Researcher: How does a minibinder grip a surface made mostly of loops, where acidic side chains surround a few nonpolar ones? That is the problem at this site on peptide-methionine (R)-S-oxide reductase.

The target is: MSRYPKFDAERDQEWKSRLTKLQYHVTREAGTERPNSGKYNLEDREGCYKCICCGHILFTSSMKYHSGCGWPAFHTEDPDAGIKRIEDNSHNMIRTEVRCGSCDAHLGHVFEDGPLEFGGERYCINSASMDFDNDTEGIDDN

The starting binder is: GLSRAEQRRRNILAIIEALRKVIKFLEKLKAANPGKLIDIDEVKRFMRKQGMSERFRDFVVKTLRYRRGDAAAAIRDLKRFENFNRRKLGLYDA

Backbone model:
Amino acid sequence: MSRYPKFDAERDQEWKSRLTKLQYHVTREAGTERPNSGKYNLEDREGCYKCICCGHILFTSSMKYHSGCGWPAFHTEDPDAGIKRIEDNSHNMIRTEVRCGSCDAHLGHVFEDGPLEFGGERYCINSASMDFDNDTEGIDDN
Amino acid sequence: GLSRAEQRRRNILAIIEALRKVIKFLEKLKAANPGKLIDIDEVKRFMRKQGMSERFRDFVVKTLRYRRGDAAAAIRDLKRFENFNRRKLGLYDA
């Protein structure tokens, strides 16, 4: 009786109507933005990175670091992110694809060349898959 | 040397221990200074005295800044990370 997984035409239409062509291509068609082109590559403000498709929190600014790889890099995920990992053998490479666990959006890849003091992983994530909610109003009154 | 899996497991254990030390210190600061924001410089000094790496100290400082020095919120975040790393460790202890 289970109907998993099933293409959801209504969600897909909402994404097509709301997301830019690049955002849709990256998240729904497993595309990769050009290196050094993403708006969050050098983002240093405090805040959180949410899935552009569903708004689920994936990373916070504390997890971001400069790897020099041309895409936003994170050494870990938010503990409640629920990021899925899928083996990816495309392009004559063995890589691990990462997707949003809530809506299955393609995010990027995770590699084993990250900082050892955080377990050695580097999440290499397309800016087009994320929406940054920065805390630029500054002071929390409460 | 150690295999990559063994080195990763040891690094995860080190993260868990460092998190526990910082959490304990923050709980002491919270108890000693009820209602006040955490003095981030005091936490930095503690972490340097404990020999924690620059990258780990930066992670903690960024967590404190994200929570604007709210001790309860920062402790909650760091405990979530401790538990997350314990789950990861379970994948390597089999």

Modeller: All structures and binding outcomes here come from scoring computed interfaces, not from measurement. At the start, binder Ile15 in helix 1 joins Arg55, Phe56 and Phe59 in helix 3 around target Phe118. In helix 4, Phe81 and Phe84 rest on target Pro79, while Arg80 pairs with target Asp78 and Asp80.

Researcher: What does F56W do in helix 3?

Modeller: It is superior by the score and becomes the current lead. Phe56 touches only target Phe118. Tryptophan keeps that contact, reaches target Glu117 and hydrogen-bonds to its backbone, although binder Asn11 stops resting on target Leu116. The larger ring plausibly helps by covering more of this loop.

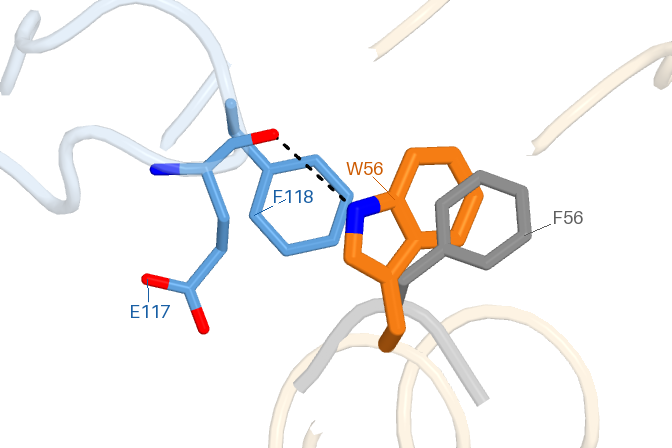
F56W is shown beside target Glu117 and Phe118, with the old side chain gray, the new one orange and target residues blue. These views use one predicted model apiece and draw its polar contacts as dashes; only those that persist from model to model count as bonds in the text.

Researcher: And F84V, in helix 4?

Modeller: That mutant is far inferior, so Phe84 stays. Its ring lies against target Glu77 and Pro79, whereas with valine the binder cannot be placed reliably. A short, branched side chain probably cannot span that surface, and it is also less suited to a helix.

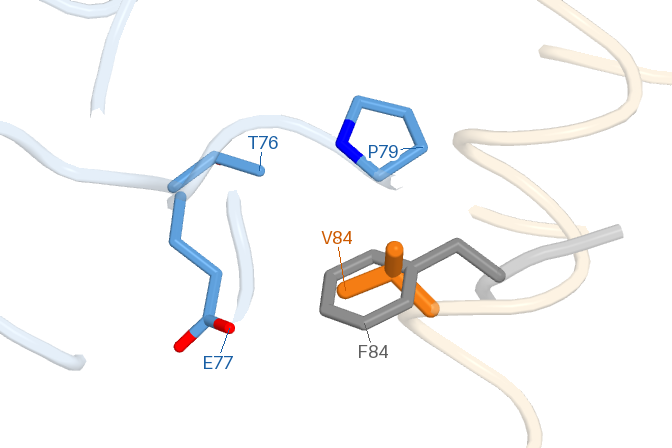
F84V is shown with target Thr76, Glu77 and Pro79.

Researcher: What about R67A, at the end of helix 3?

Modeller: The score is about level, and the lead is unchanged. Arg67 only grazes target Glu137 and Ile139, and alanine makes no lasting contact. The hydrogen bonds from binder Trp56 and Lys62 to the target backbone also disappear, which suggests that neither is decisive.

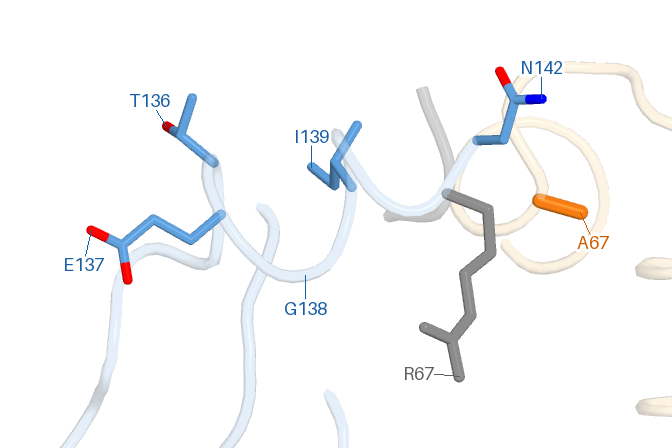
R67A appears near target Glu137 and Ile139.

Researcher: How does R80W fare in helix 4?

Modeller: It roughly ties with the current lead and is not kept. Arg80 forms salt bridges with target Asp78 and Asp80 and touches Pro79. Trp80 instead meets target Phe118, with the binder docked differently, so the tie does not show that these side chains are interchangeable.

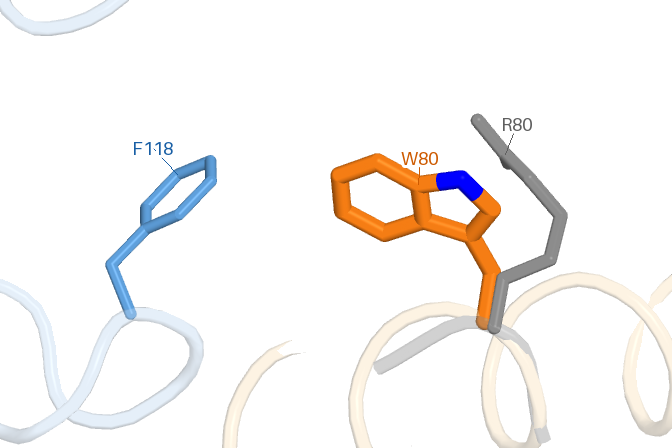
R80W is shown with target Phe118, the old binder laid onto the new pose.

Researcher: And the same substitution in helix 3, R55W?

Modeller: This one is far superior by the score and is carried forward. Arg55 lies against target Pro115 and forms a salt bridge with Glu117. Tryptophan gives up the charge pair but still touches both residues, adding target Tyr65 and Phe118. Binder Ser53 now meets Glu117 too, while Trp56 loses its hydrogen bond. The likely lesson is that a broad ring among proline and aromatic side chains outweighs a salt bridge here.

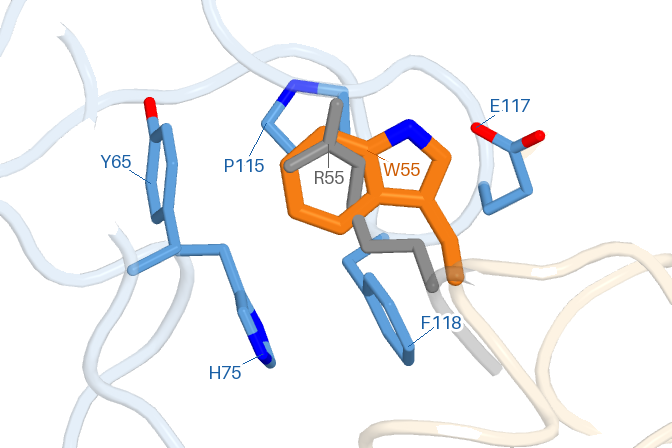
R55W is shown among target Tyr65, Pro115, Glu117 and Phe118.

Researcher: What happens with R20E, W56F and Y66R together?

Modeller: The combination is far inferior and is dropped. In the lead, Arg20 in helix 1 has no stable target contact, Trp56 covers target Glu117 and Phe118, and Tyr66 in helix 3 rests on target Gly47, Thr60 and Thr136. The mutant yields no trustworthy docking to compare. Losing the tyrosine ring may matter, but no mutation can be singled out.

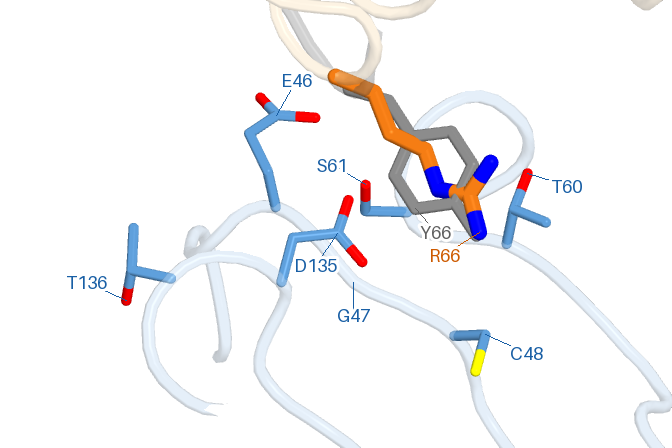
Y66R is shown with target Gly47, Thr60 and Thr136.

Researcher: And G35N with W55M and W56F?

Modeller: By the score it is inferior, so both tryptophans remain. Binder position 35, in a loop, engages the target in neither form. Met55 reaches the same target residues as Trp55, while Phe56 keeps Phe118 but loses Glu117, and binder Phe81 leaves target Thr76. Smaller side chains may cover the site less fully, though their effects are not separated here.

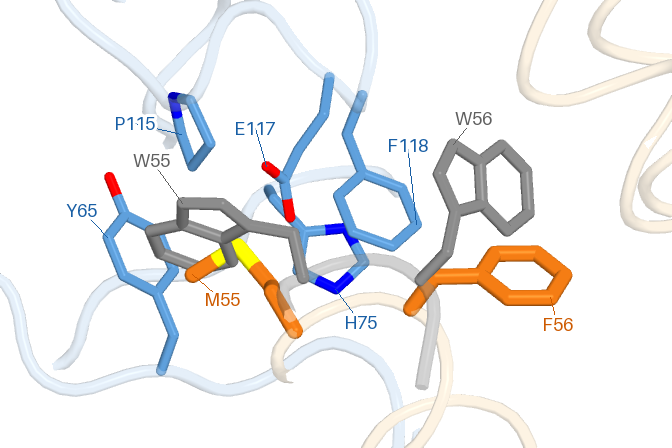
W55M and W56F appear with target Tyr65, Pro115, Glu117 and Phe118.

Researcher: What does W56L do alone?

Modeller: It is far inferior, and the lead stands. Leucine touches target Phe118 but misses Glu117, which tryptophan reaches. Binder Phe81 trades target Met63 for Phe118, and Asn11 gains a hydrogen bond to the backbone of target Leu116. Since phenylalanine also misses Glu117, the size of the penalty may reflect losing an aromatic ring beside Phe118.

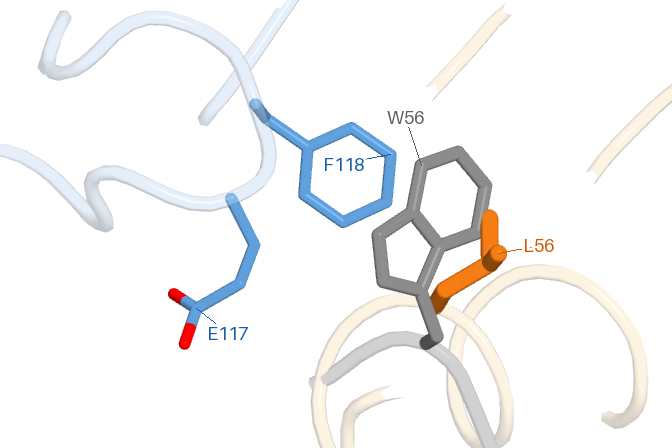
W56L is shown beside target Glu117 and Phe118.

Researcher: How about R68A, R80A and F84W?

Modeller: Together they score as inferior and are set aside. In a binder loop, Ala68 loses the arginine's hydrogen bond to target Thr136. Ala80 still touches target Pro79 but cannot pair with Asp78 and Asp80. Trp84 keeps the phenylalanine's partners, target Glu77 and Pro79. The lost polar contacts are a plausible cause, but the bulkier ring could contribute.

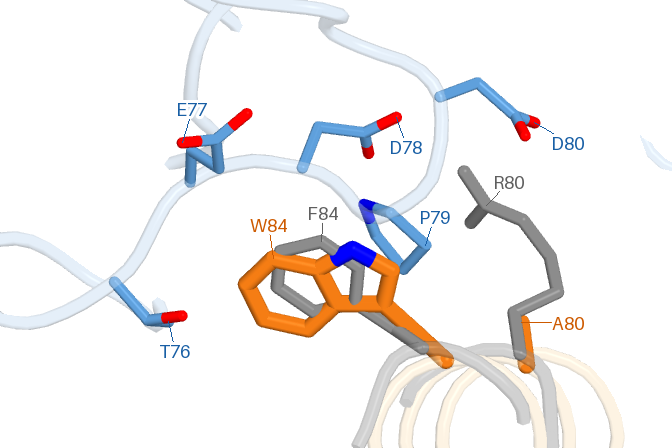
F84W and R80A are shown along target Glu77, Asp78, Pro79 and Asp80.

Researcher: What follows from I15L in helix 1?

Modeller: An inferior score, so the lead keeps Ile15. Isoleucine contacts target Glu117 and Phe118, leucine only Phe118. Farther away, binder Phe81 exchanges target Met63 and Pro79 for Phe118, and binder Lys88 pairs with target Glu121 while nearing the like-charged target Arg85. A change in branching seems able to disturb packing well beyond its own position.

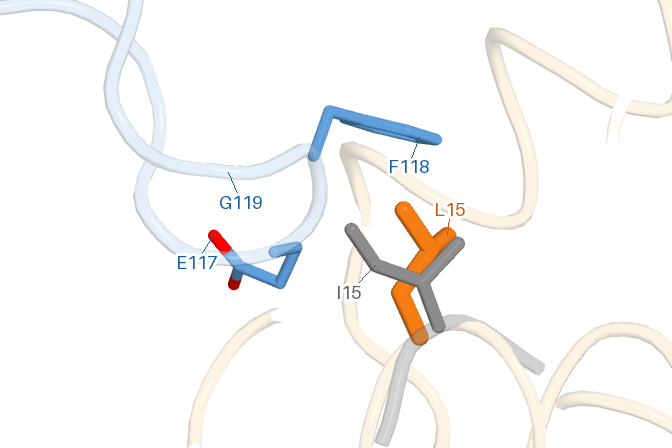
I15L appears beside target Glu117, Phe118 and Gly119.

Researcher: And R80P?

Modeller: It is inferior to the current lead and is not adopted. Proline retains the contact with target Pro79 but loses the salt bridges to Asp78 and Asp80, and binder Arg87 loses its hydrogen bond to the Pro79 backbone. Both the missing charge and proline's tendency to distort a helix could be responsible.

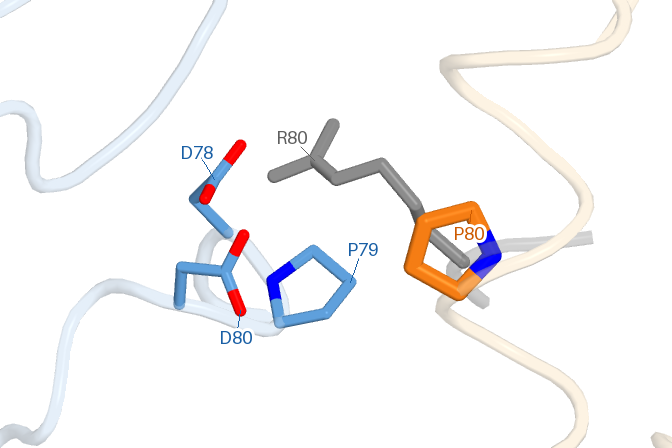
R80P is shown with target Asp78, Pro79 and Asp80.

Researcher: What about R8N, D70E and F84I in one mutant?

Modeller: The score puts it far below the lead, which stays. In helix 1, Arg8's salt bridge to target Glu112 gives way to glancing contacts. Loop residue 70 loses its faint touch on target Asp141, and Ile84 only skims the Glu77 and Pro79 surface that phenylalanine covers. The binder shifts, and its Ser53, Lys62 and Arg65 lose contacts. This fits the F84V result, although the blame here may be shared.

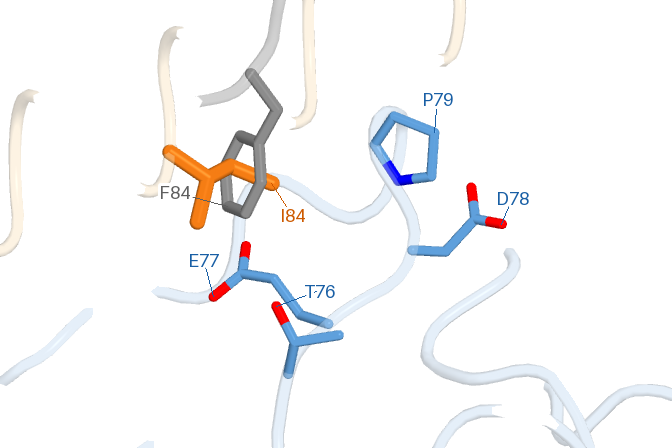
F84I appears with target Thr76, Glu77, Asp78 and Pro79.

Researcher: What does D70R do by itself?

Modeller: It is neither superior nor inferior, and the lead holds. Asp70 brushes target Asp141, while arginine brushes Gly138 and Ile139 as well. A positive charge might seem to suit this acidic tail, but no salt bridge forms.

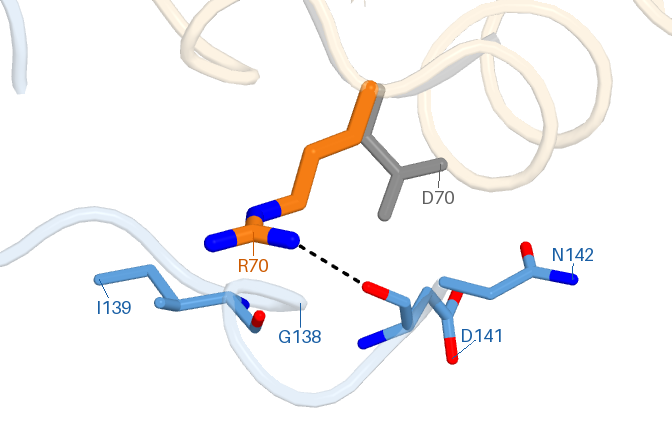
D70R is shown near target Gly138, Ile139 and Asp141.

Researcher: And I15L, W56F and D70R combined?

Modeller: That mutant is superior by the score and becomes the current lead. Leu15 and Phe56 both give up target Glu117; leucine stays against Phe118, while phenylalanine only grazes it. Arg70 settles onto target Ile139. In helix 1, Arg8 gains contact with target Gly119, and Asn11 rests on target Leu116 and hydrogen-bonds to its backbone. Binder Phe81 loses target Met63, and Arg87 its bond to target Pro79.

Alone, I15L is inferior and D70R neutral, so the mutations appear to depend on one another. Perhaps the smaller ring at 56 lets helix 1 seat differently, but the contacts do not establish that.

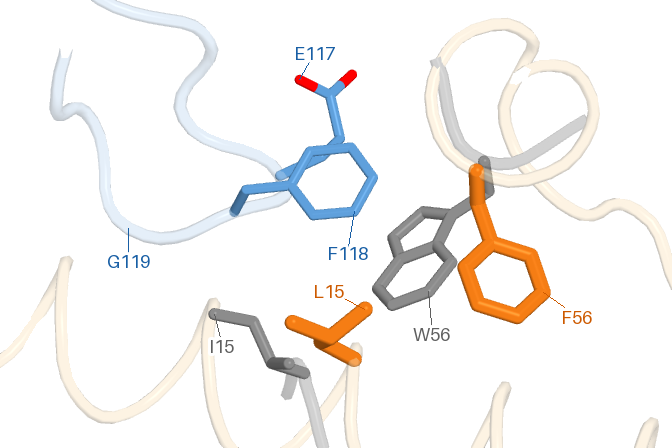
I15L and W56F are shown with target Glu117, Phe118 and Gly119.

Researcher: How does the loop mutation R68Q compare?

Modeller: It scores about the same, so Arg68 is retained. Arginine lightly touches target Asn134 and Thr136, whereas glutamine lies against Thr136 and hydrogen-bonds to it. That bond may merely replace one to water.

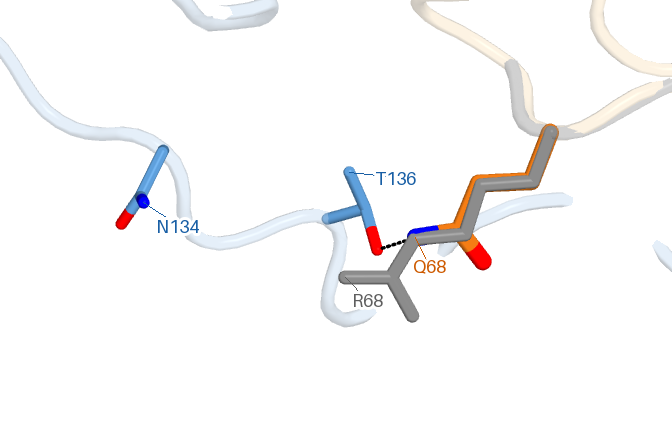
R68Q appears beside target Asn134 and Thr136.

Researcher: And R65E, in helix 3?

Modeller: There is no real change in the score, and none in the lead. Both side chains rest against target Glu46. Glutamate brings like charges together without an evident penalty, possibly because solvent screens them.

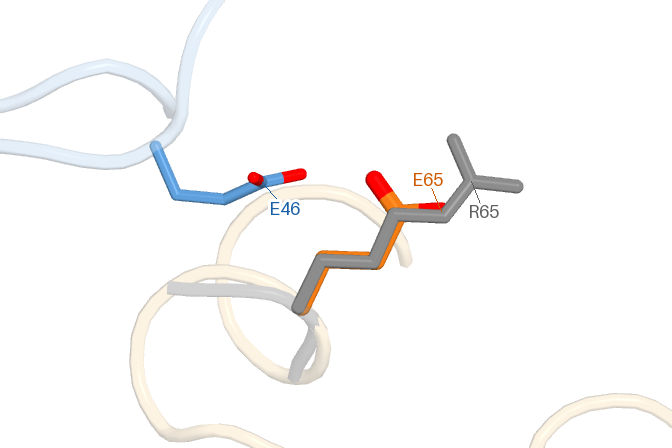
R65E is shown next to target Glu46.

Researcher: What about G35Y?

Modeller: It is on a par with the current lead and is not taken up. Neither glycine nor tyrosine at this loop position holds a contact with the target. Binder Arg68 gains a hydrogen bond to target Thr136, with no apparent benefit.

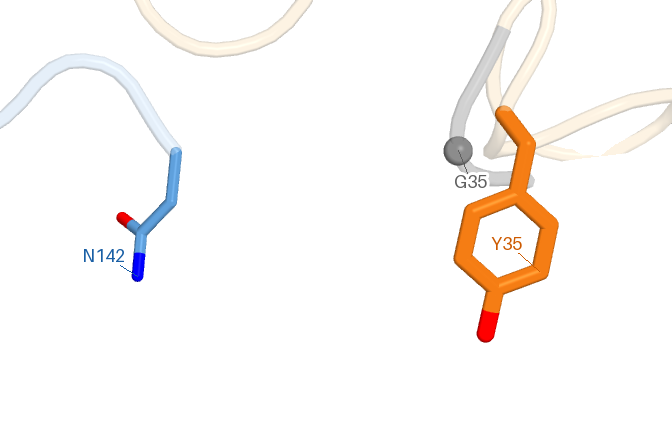
G35Y is shown with target Asn142.

Researcher: Which design ranks highest overall?

Modeller: The one carrying I15L, R55W and D70R, with position 56 back at phenylalanine. Its predicted binding is far superior to that of the start, and its interface is modelled with confidence.

Its sequence is: GLSRAEQRRRNILALIEALRKVIKFLEKLKAANPGKLIDIDEVKRFMRKQGMSEWFRDFVVKTLRYRRGRAAAAIRDLKRFENFNRRKLGLYDA

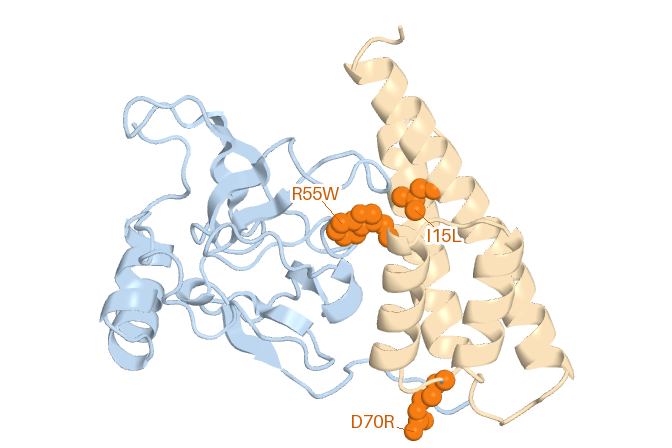
The whole complex shows the target in pale blue and the binder in pale orange, with I15L, R55W and D70R as orange spheres.

Researcher: So what does this target want from a binder?

Modeller: The predictions favor aromatic side chains on two patches. At the first, binder Trp55 spans target Tyr65, Pro115, Glu117 and Phe118, the clearest gain from a single mutation, with binder Phe59 alongside. Position 56 does best with an aromatic ring and position 15 carries an aliphatic side chain, with the preferred pairing depending on context. At the second patch, binder Phe81 and Phe84 cover target Pro79.

Around these, the favored design sets arginines against acids: binder Arg80 with target Asp78 and Asp80, Arg8 with target Glu112, and Arg76 with target Asp140. Binder Tyr66 seems worth keeping, though it is never changed alone, while the single mutations at 35, 65, 67, 68 and 70 make little difference. The predictions argue against small branched residues at 84, leucine at 56 and proline at 80, and against assuming that a mutation behaves the same in every background.